# Nanobody variants against a Kordiimonas DUF4031 protein

Target, a DUF4031 domain-containing protein from Kordiimonas: MAIFIDPPLHWGHRFGPSSHLLSDLPGLDGTCELTAFGHDIGLMPGWLQYQGRDKEHYDLFGPRINWAVEAGAVVVHRRELVKIIRQKRVFYLSAEMGPHSPSGEMV

Starting binder, a 123-residue nanobody (VHH): EVQLVESGGGLVQPGRSLTLSCAASGFTSNIIGVGWYRQAPGKQRELVAAIRGGRTLYADSVKGRFTISRDNAKNSIYLQMNSLRPEDTALYYCAIELPSSDSRFKGAFDIYWGQGTQVTVSS

Folding the sequences together gives this model.
Amino acid sequence: MAIFIDPPLHWGHRFGPSSHLLSDLPGLDGTCELTAFGHDIGLMPGWLQYQGRDKEHYDLFGPRINWAVEAGAVVVHRRELVKIIRQKRVFYLSAEMGPHSPSGEMV
Amino acid sequence: EVQLVESGGGLVQPGRSLTLSCAASGFTSNIIGVGWYRQAPGKQRELVAAIRGGRTLYADSVKGRFTISRDNAKNSIYLQMNSLRPEDTALYYCAIELPSSDSRFKGAFDIYWGQGTQVTVSS
Repeated sequence: MAIFIDPPLHWGHRFGPSSHLLSDLPGLDGTCELTAFGHDIGLMPGWLQYQGRDKEHYDLFGPRINWAVEAGAVVVHRRELVKIIRQKRVFYLSAEMGPHSPSGEMV
Repeated sequence: EVQLVESGGGLVQPGRSLTLSCAASGFTSNIIGVGWYRQAPGKQRELVAAIRGGRTLYADSVKGRFTISRDNAKNSIYLQMNSLRPEDTALYYCAIELPSSDSRFKGAFDIYWGQGTQVTVSS
């Protein structure tokens, strides 16, 4: 279980290059891991995008990119982030299609 | 208007200590990062120490000698500089990071700088 970041890319805005920060864990465990990591490097909870979905991530700008790497984020190519997202998608689809729901989902 | 005012610089002998202070005002958002930077003549500005979230980072050259701290109630940032060396001679700037108001770029921020306070370490 790890936090991943892609190399920064320039997107033509005034805030300079940016990266995506995400957990390889699906579900609440992934959300908790990612938000705890984000808090530790100064990200506000309201900046989390796609919370509770396969694409759940933070955008990182400027010095926070290096700050995340120094805090233990693993640098990977964008294609590896896509693979992680796809793996998490399987979990979310399976969780929605589970044979039983303990709380009224199958009423 | 965001304003940062540094103080506490001066001329000191090697091995002595100084405390730099920075008072930040003119904003309503939360400070999401603070730092001290320094620039010696003919050199690039470099990070000395920063606090972002629950982490503190120091440049290798100052670890164990300098301590960054902040007082959130006063919006003040401090740098305690112990065991000063001639190599620490520089113009020291405080900086704060404030969130951008542009909702299209969640996690983006702007950096605001003070005018700097001179520290000279000379025997």

Every structure and outcome here comes from computation, and none from measurement. Residues are numbered sequentially along each chain, not by an antibody scheme.

The target site offers aromatic surfaces at F15, W47, F61 and W67, with charged residues such as R14, D40 and R64 among them. The binder's CDR1 lies against target M44, W47 and R64. CDR2 meets the helices carrying D40 and W67, while CDR3 covers the H13 to F15 loop, W47 and the strand residue F61. Each mutant is made from, and compared with, the best design so far, called the incumbent.

## CDR2 and CDR1 along the target helices

R to Q at position 55: versus the incumbent, this mutant is probably a far weaker binder. The CDR2 arginine lies against target D40, W67 and A71 and forms a salt bridge with D40. The mutant has no reliable pose, but the inability of neutral glutamine to keep that bridge is a plausible cause.

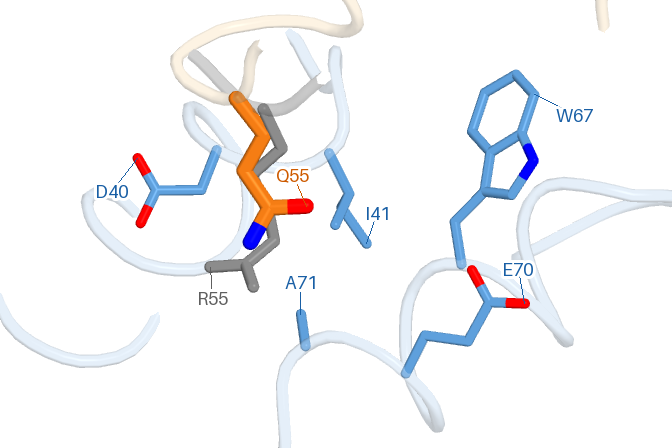
R to Q at binder position 55, with the old side chain gray, the new one orange, and target residues including D40, W67 and A71 blue. Dashes in these pictures mark polar contacts in a single prediction; the text counts only contacts that most of the models share.

L to K at position 57: in comparison to the incumbent, the mutant shows a large gain in predicted affinity. Leucine rests on target W67. Lysine keeps that contact and adds a salt bridge to target E70, so its hydrocarbon stem and charged tip seem to suit this pairing of ring and acid. K57 is carried forward.

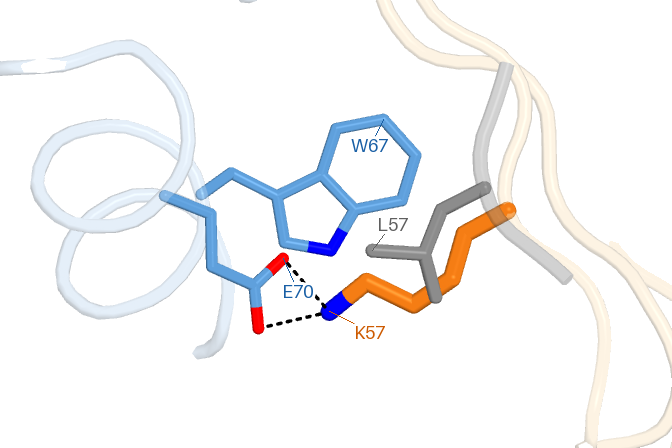
L to K at binder position 57, beside target W67 and E70.

I to V at position 32: predicted affinity is improved. Both CDR1 residues touch target M44 and W47 and make a backbone hydrogen bond to R64. Valine no longer packs against R64, and binder P99 gains contact with target M44. The shorter side chain may let the neighboring loops settle more closely. V32 joins K57 in the incumbent.

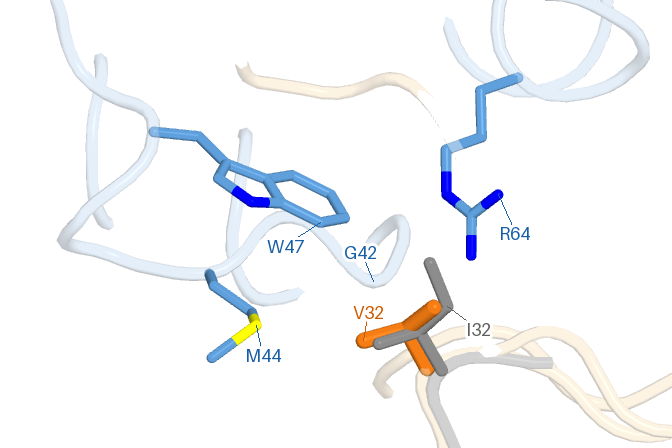
I to V at binder position 32, among target G42, M44, W47 and R64.

## CDR3 at F61 and the H13 to F15 loop

G to I at position 107: in models of the complex, the mutant binds far less favorably than the incumbent. Glycine only grazes target W47, D59 and F61, and the isoleucine form cannot be placed with confidence. Such light contact may reflect a gap too narrow for a branched side chain.

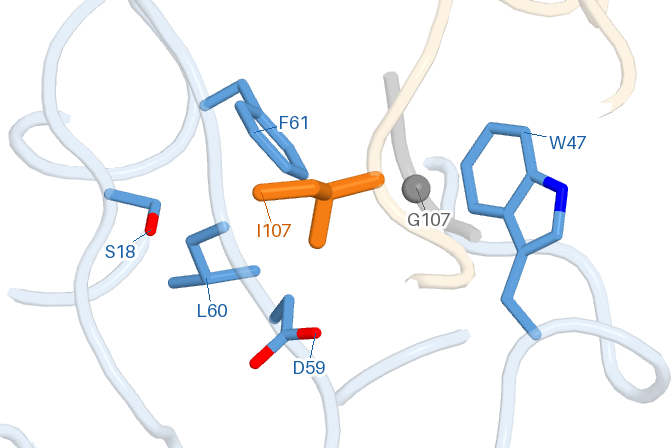
G to I at binder position 107, laid onto the earlier design's pose near target W47, D59 and F61.

A to V at position 108: this change is expected to weaken affinity greatly. The alanine methyl sits against target F15 and F61. No dependable pose emerges with valine, which suggests that these rings leave little room for extra bulk, even when it is hydrophobic.

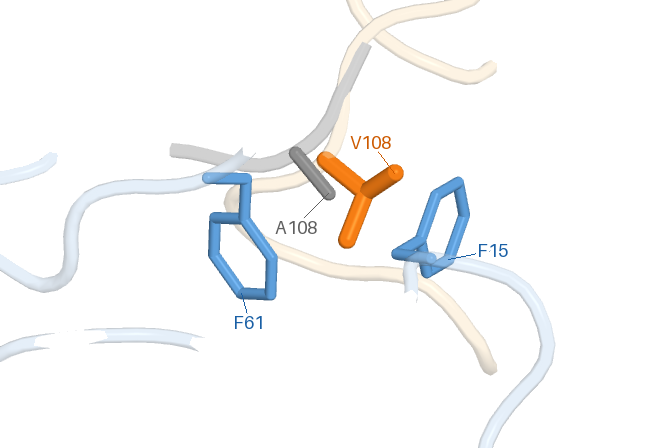
A to V at binder position 108, laid onto the earlier design's pose with target F15 and F61.

F to R at position 105: this form is predicted to grip the target much less tightly. Phenylalanine nestles among the rings of target H13, F15 and F61. The mutant's placement is uncertain, but a flexible, charged arginine is probably a poor substitute in this aromatic cluster.

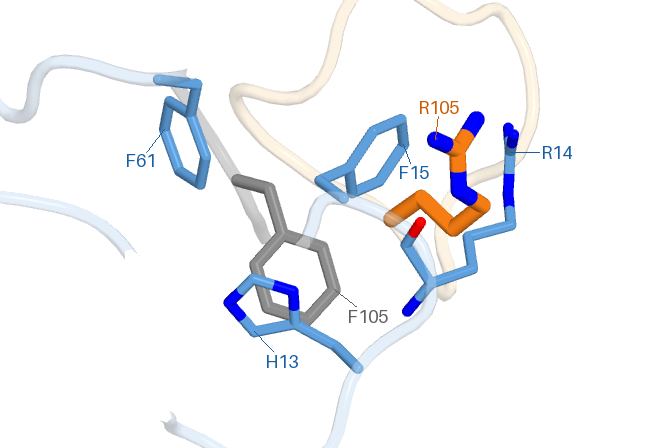
F to R at binder position 105, overlaid on the earlier design's pose with target H13, R14, F15 and F61.

D to E at position 110: versus the incumbent, this is probably about as good a binder. Both acids form a salt bridge with target R14, whose flexible side chain apparently accommodates either length. The incumbent keeps D110.

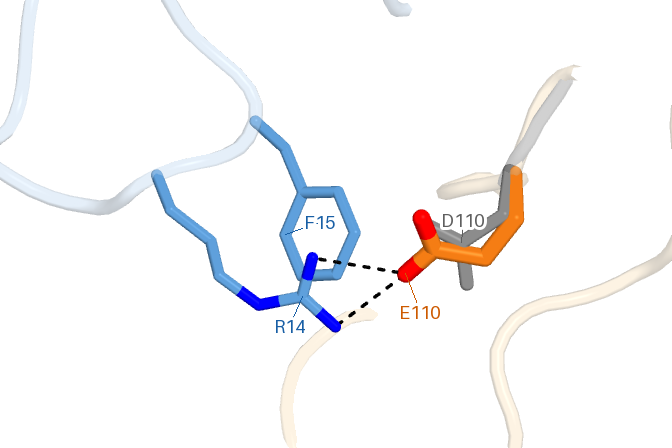
D to E at binder position 110, beside target R14 and F15.

D to T at position 110: compared with the incumbent, the mutant shows a loss of computed affinity. The bridge to target R14 disappears, and threonine finds no lasting contact in its place. Together with the glutamate result, this suggests that charge matters here more than exact length.

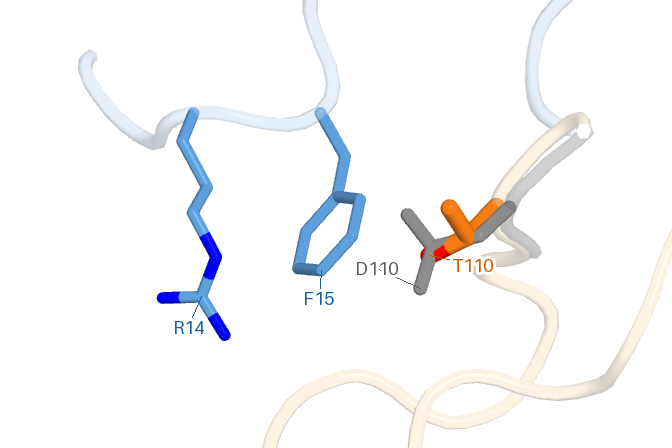
D to T at binder position 110, with target R14 and F15.

## CDR2 and CDR1 around W67

R to E at position 55: predicted affinity is severely compromised. Arginine pairs with target D40, whereas glutamate would bring a like charge toward it, and the mutant has no trustworthy pose. Both the neutral and the acidic replacement fare badly, pointing to a need for positive charge.

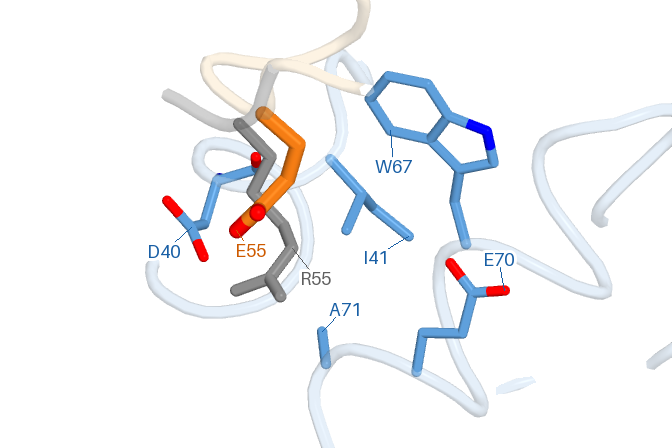
R to E at binder position 55, laid onto the earlier design's pose near target D40, W67 and E70.

G to L at position 33: in models of the complex, the mutant binds far less favorably than the incumbent. This CDR1 glycine just brushes target R64. With leucine the binding arrangement is unresolved, so crowding of nearby residues is only a likely explanation.

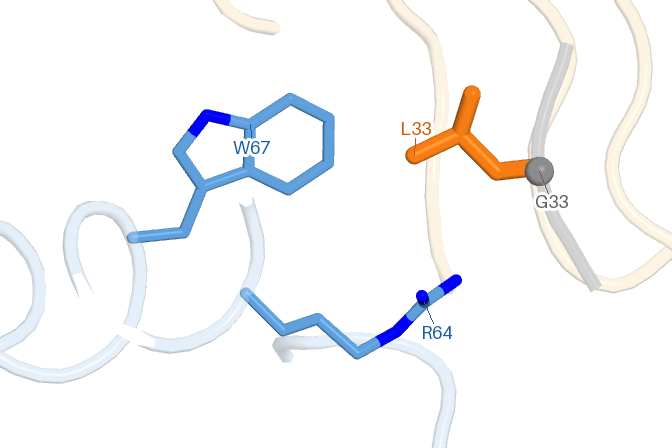
G to L at binder position 33, near target R64 and W67.

R to V at position 52: the change sharply weakens predicted affinity. Arginine stretches across target P63, R64 and W67, despite sitting close to the positive charge of R64. Valine removes that like charge but yields no reliable pose. The long side chain's packing seems to be worth more than any repulsion costs.

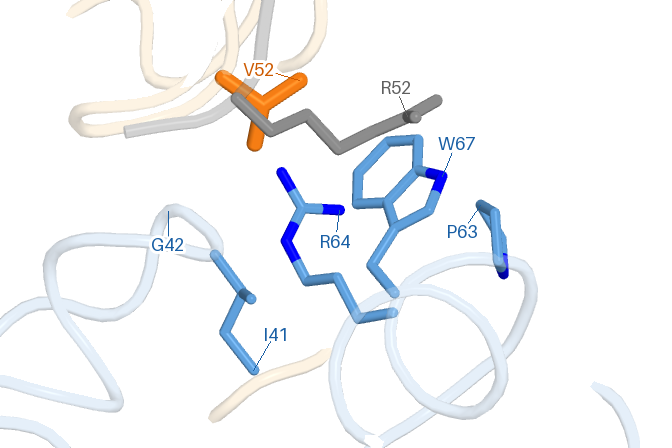
R to V at binder position 52, with target P63, R64 and W67.

K to V at position 57: this form is expected to hold the target far less tightly. Lysine both lies on target W67 and pairs with E70, while the valine mutant cannot be confidently placed. Like the original leucine, valine has no charge to offer E70, and its shorter reach may also cost contact with W67.

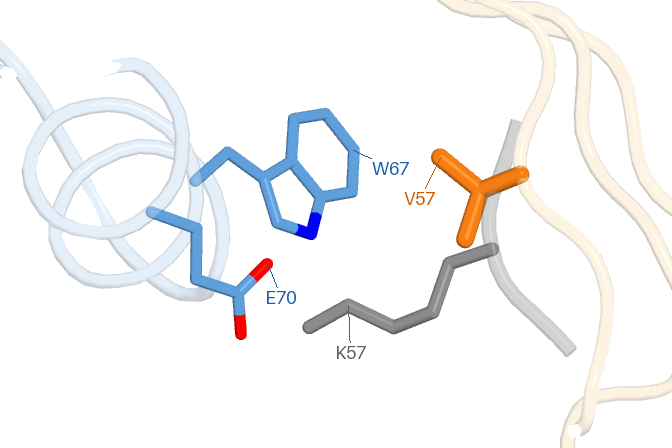
K to V at binder position 57, next to target W67 and E70.

## CDR3 beside R64

F to V at position 109: versus the incumbent, this mutant is probably the stronger binder. Phenylalanine presses against target F61, P63 and R64, whereas valine only skims F15, W47 and R64. The contacts do not explain the gain, though the ring may be an awkward fit. V109 is carried forward with V32 and K57.

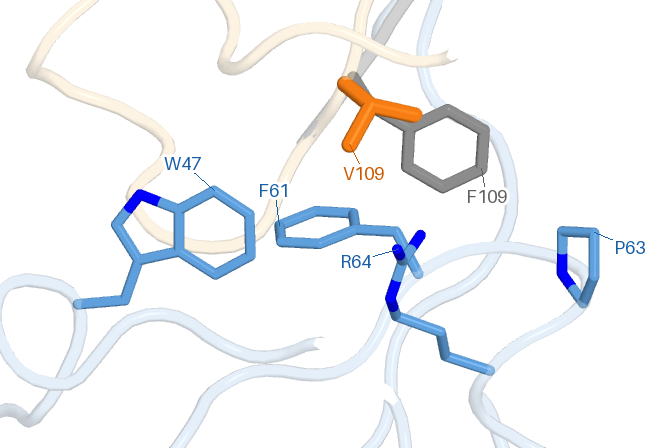
F to V at binder position 109, among target W47, F61, P63 and R64.

## Glycines in the binding loops

G to S at position 53: in comparison to the incumbent, the mutant shows a large loss of predicted affinity. The CDR2 glycine lightly touches target H39 through G42. Serine makes hydrogen bonds with H39, including its backbone, and binder V109 gains packing against target W47. However, the main-chain hydrogen bond between binder G54 and target D40 is lost. Serine may shift the loop at a cost that the new bonds do not repay.

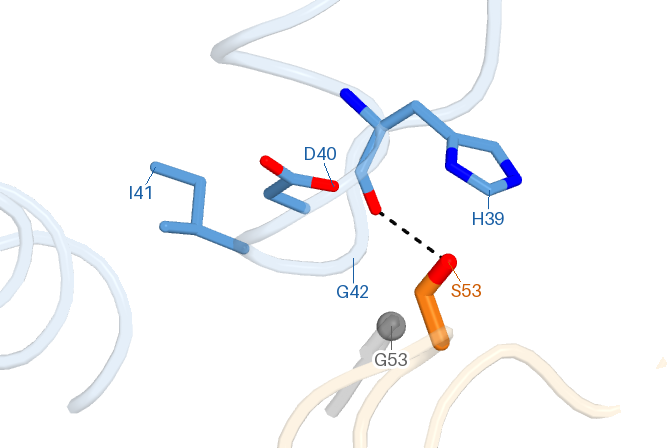
G to S at binder position 53, alongside target H39, D40, I41 and G42.

G to W at position 33: computed affinity is heavily compromised. Where glycine merely approaches target R64, tryptophan lies against W67, and binder R52 and V109 gain contact with target I41 and W47, respectively. In exchange, binder V32 loses its backbone hydrogen bond to target R64, binder A50 leaves W67, and R52 leaves P63. As suspected with leucine, bulk here appears to displace useful neighbors.

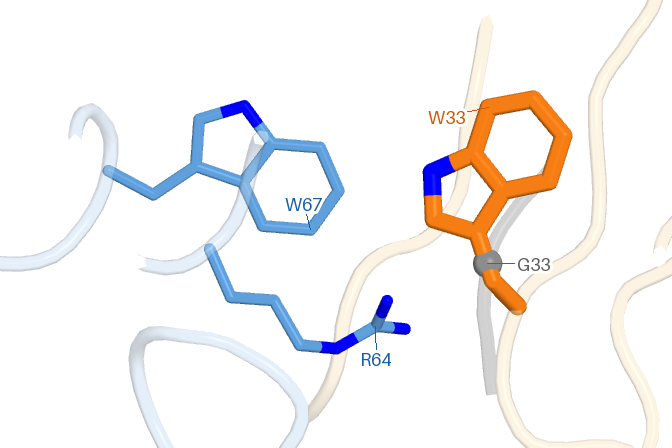
G to W at binder position 33, with target R64 and W67.

G to L at position 107: the modelled mutant binds far less favorably than the incumbent. Glycine's glancing contact with target W47, D59 and F61 gives way to an uncertain pose. Leucine branches farther from the backbone than isoleucine, yet it too seems to lack room.

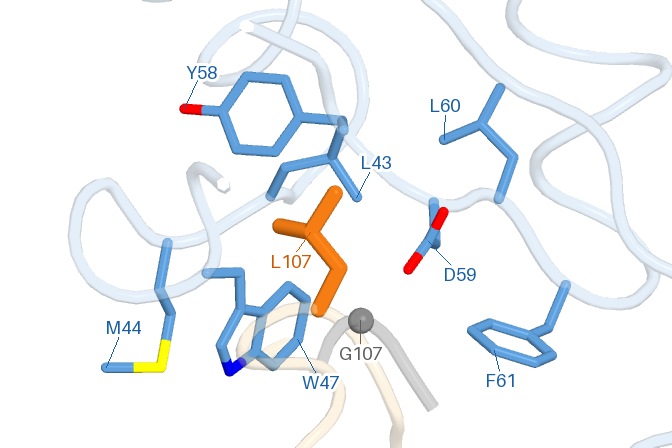
G to L at binder position 107, overlaid on the earlier design's pose near target W47, D59 and F61.

G to M at position 107: this change is predicted to weaken affinity greatly. Methionine is unbranched and flexible, but it also gives no dependable pose where glycine skirts target W47, D59 and F61. Size is the likeliest shared problem, although the loop may also need a backbone shape that favors glycine.

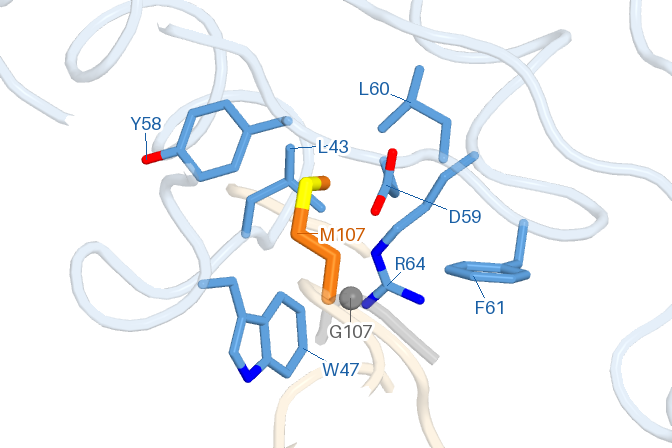
G to M at binder position 107, laid onto the earlier design's pose among target W47, D59, F61 and R64.

## The whole interface

The best design overall carries I to V at position 32, L to K at position 57 and F to V at position 109. It is predicted to bind far better than the start, and its interface is modelled with confidence.

Final binder: EVQLVESGGGLVQPGRSLTLSCAASGFTSNIVGVGWYRQAPGKQRELVAAIRGGRTKYADSVKGRFTISRDNAKNSIYLQMNSLRPEDTALYYCAIELPSSDSRFKGAVDIYWGQGTQVTVSS

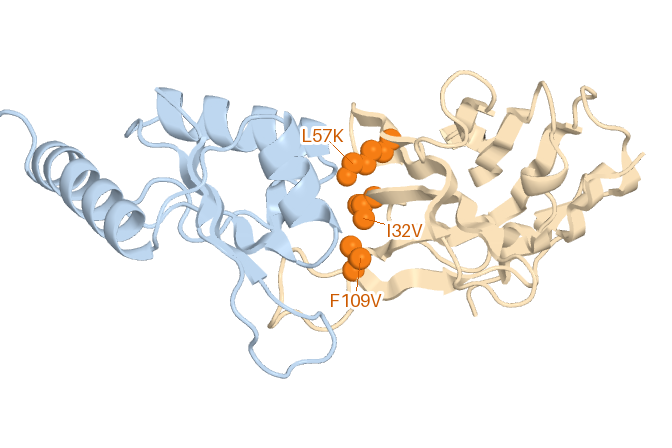
The final complex, with the target pale blue, the binder pale orange and the side chains that differ from the start as orange spheres.

The predictions favor a binder that matches the target's charges: arginine at 55 for target D40, lysine at 57 for E70, and either acid at 110 for R14. Binder E97 also pairs with target R64, though no mutant tests it.

For packing, they favor the long R52 across target P63, R64 and W67, and the aromatic F105 against H13, F15 and F61. Smaller hydrophobic residues are preferred elsewhere, with valine at binder positions 32 and 109 and alanine at 108. Glycine is favored at 33, 53 and 107, where the loops pass close to the target.

The predictions argue against removing or reversing the paired charges, shortening R52, putting a charge in place of F105, or enlarging A108 and those glycines. On this target, a new side-chain contact appears to be a poor trade when it costs the backbone hydrogen bonds made by binder V32 or G54.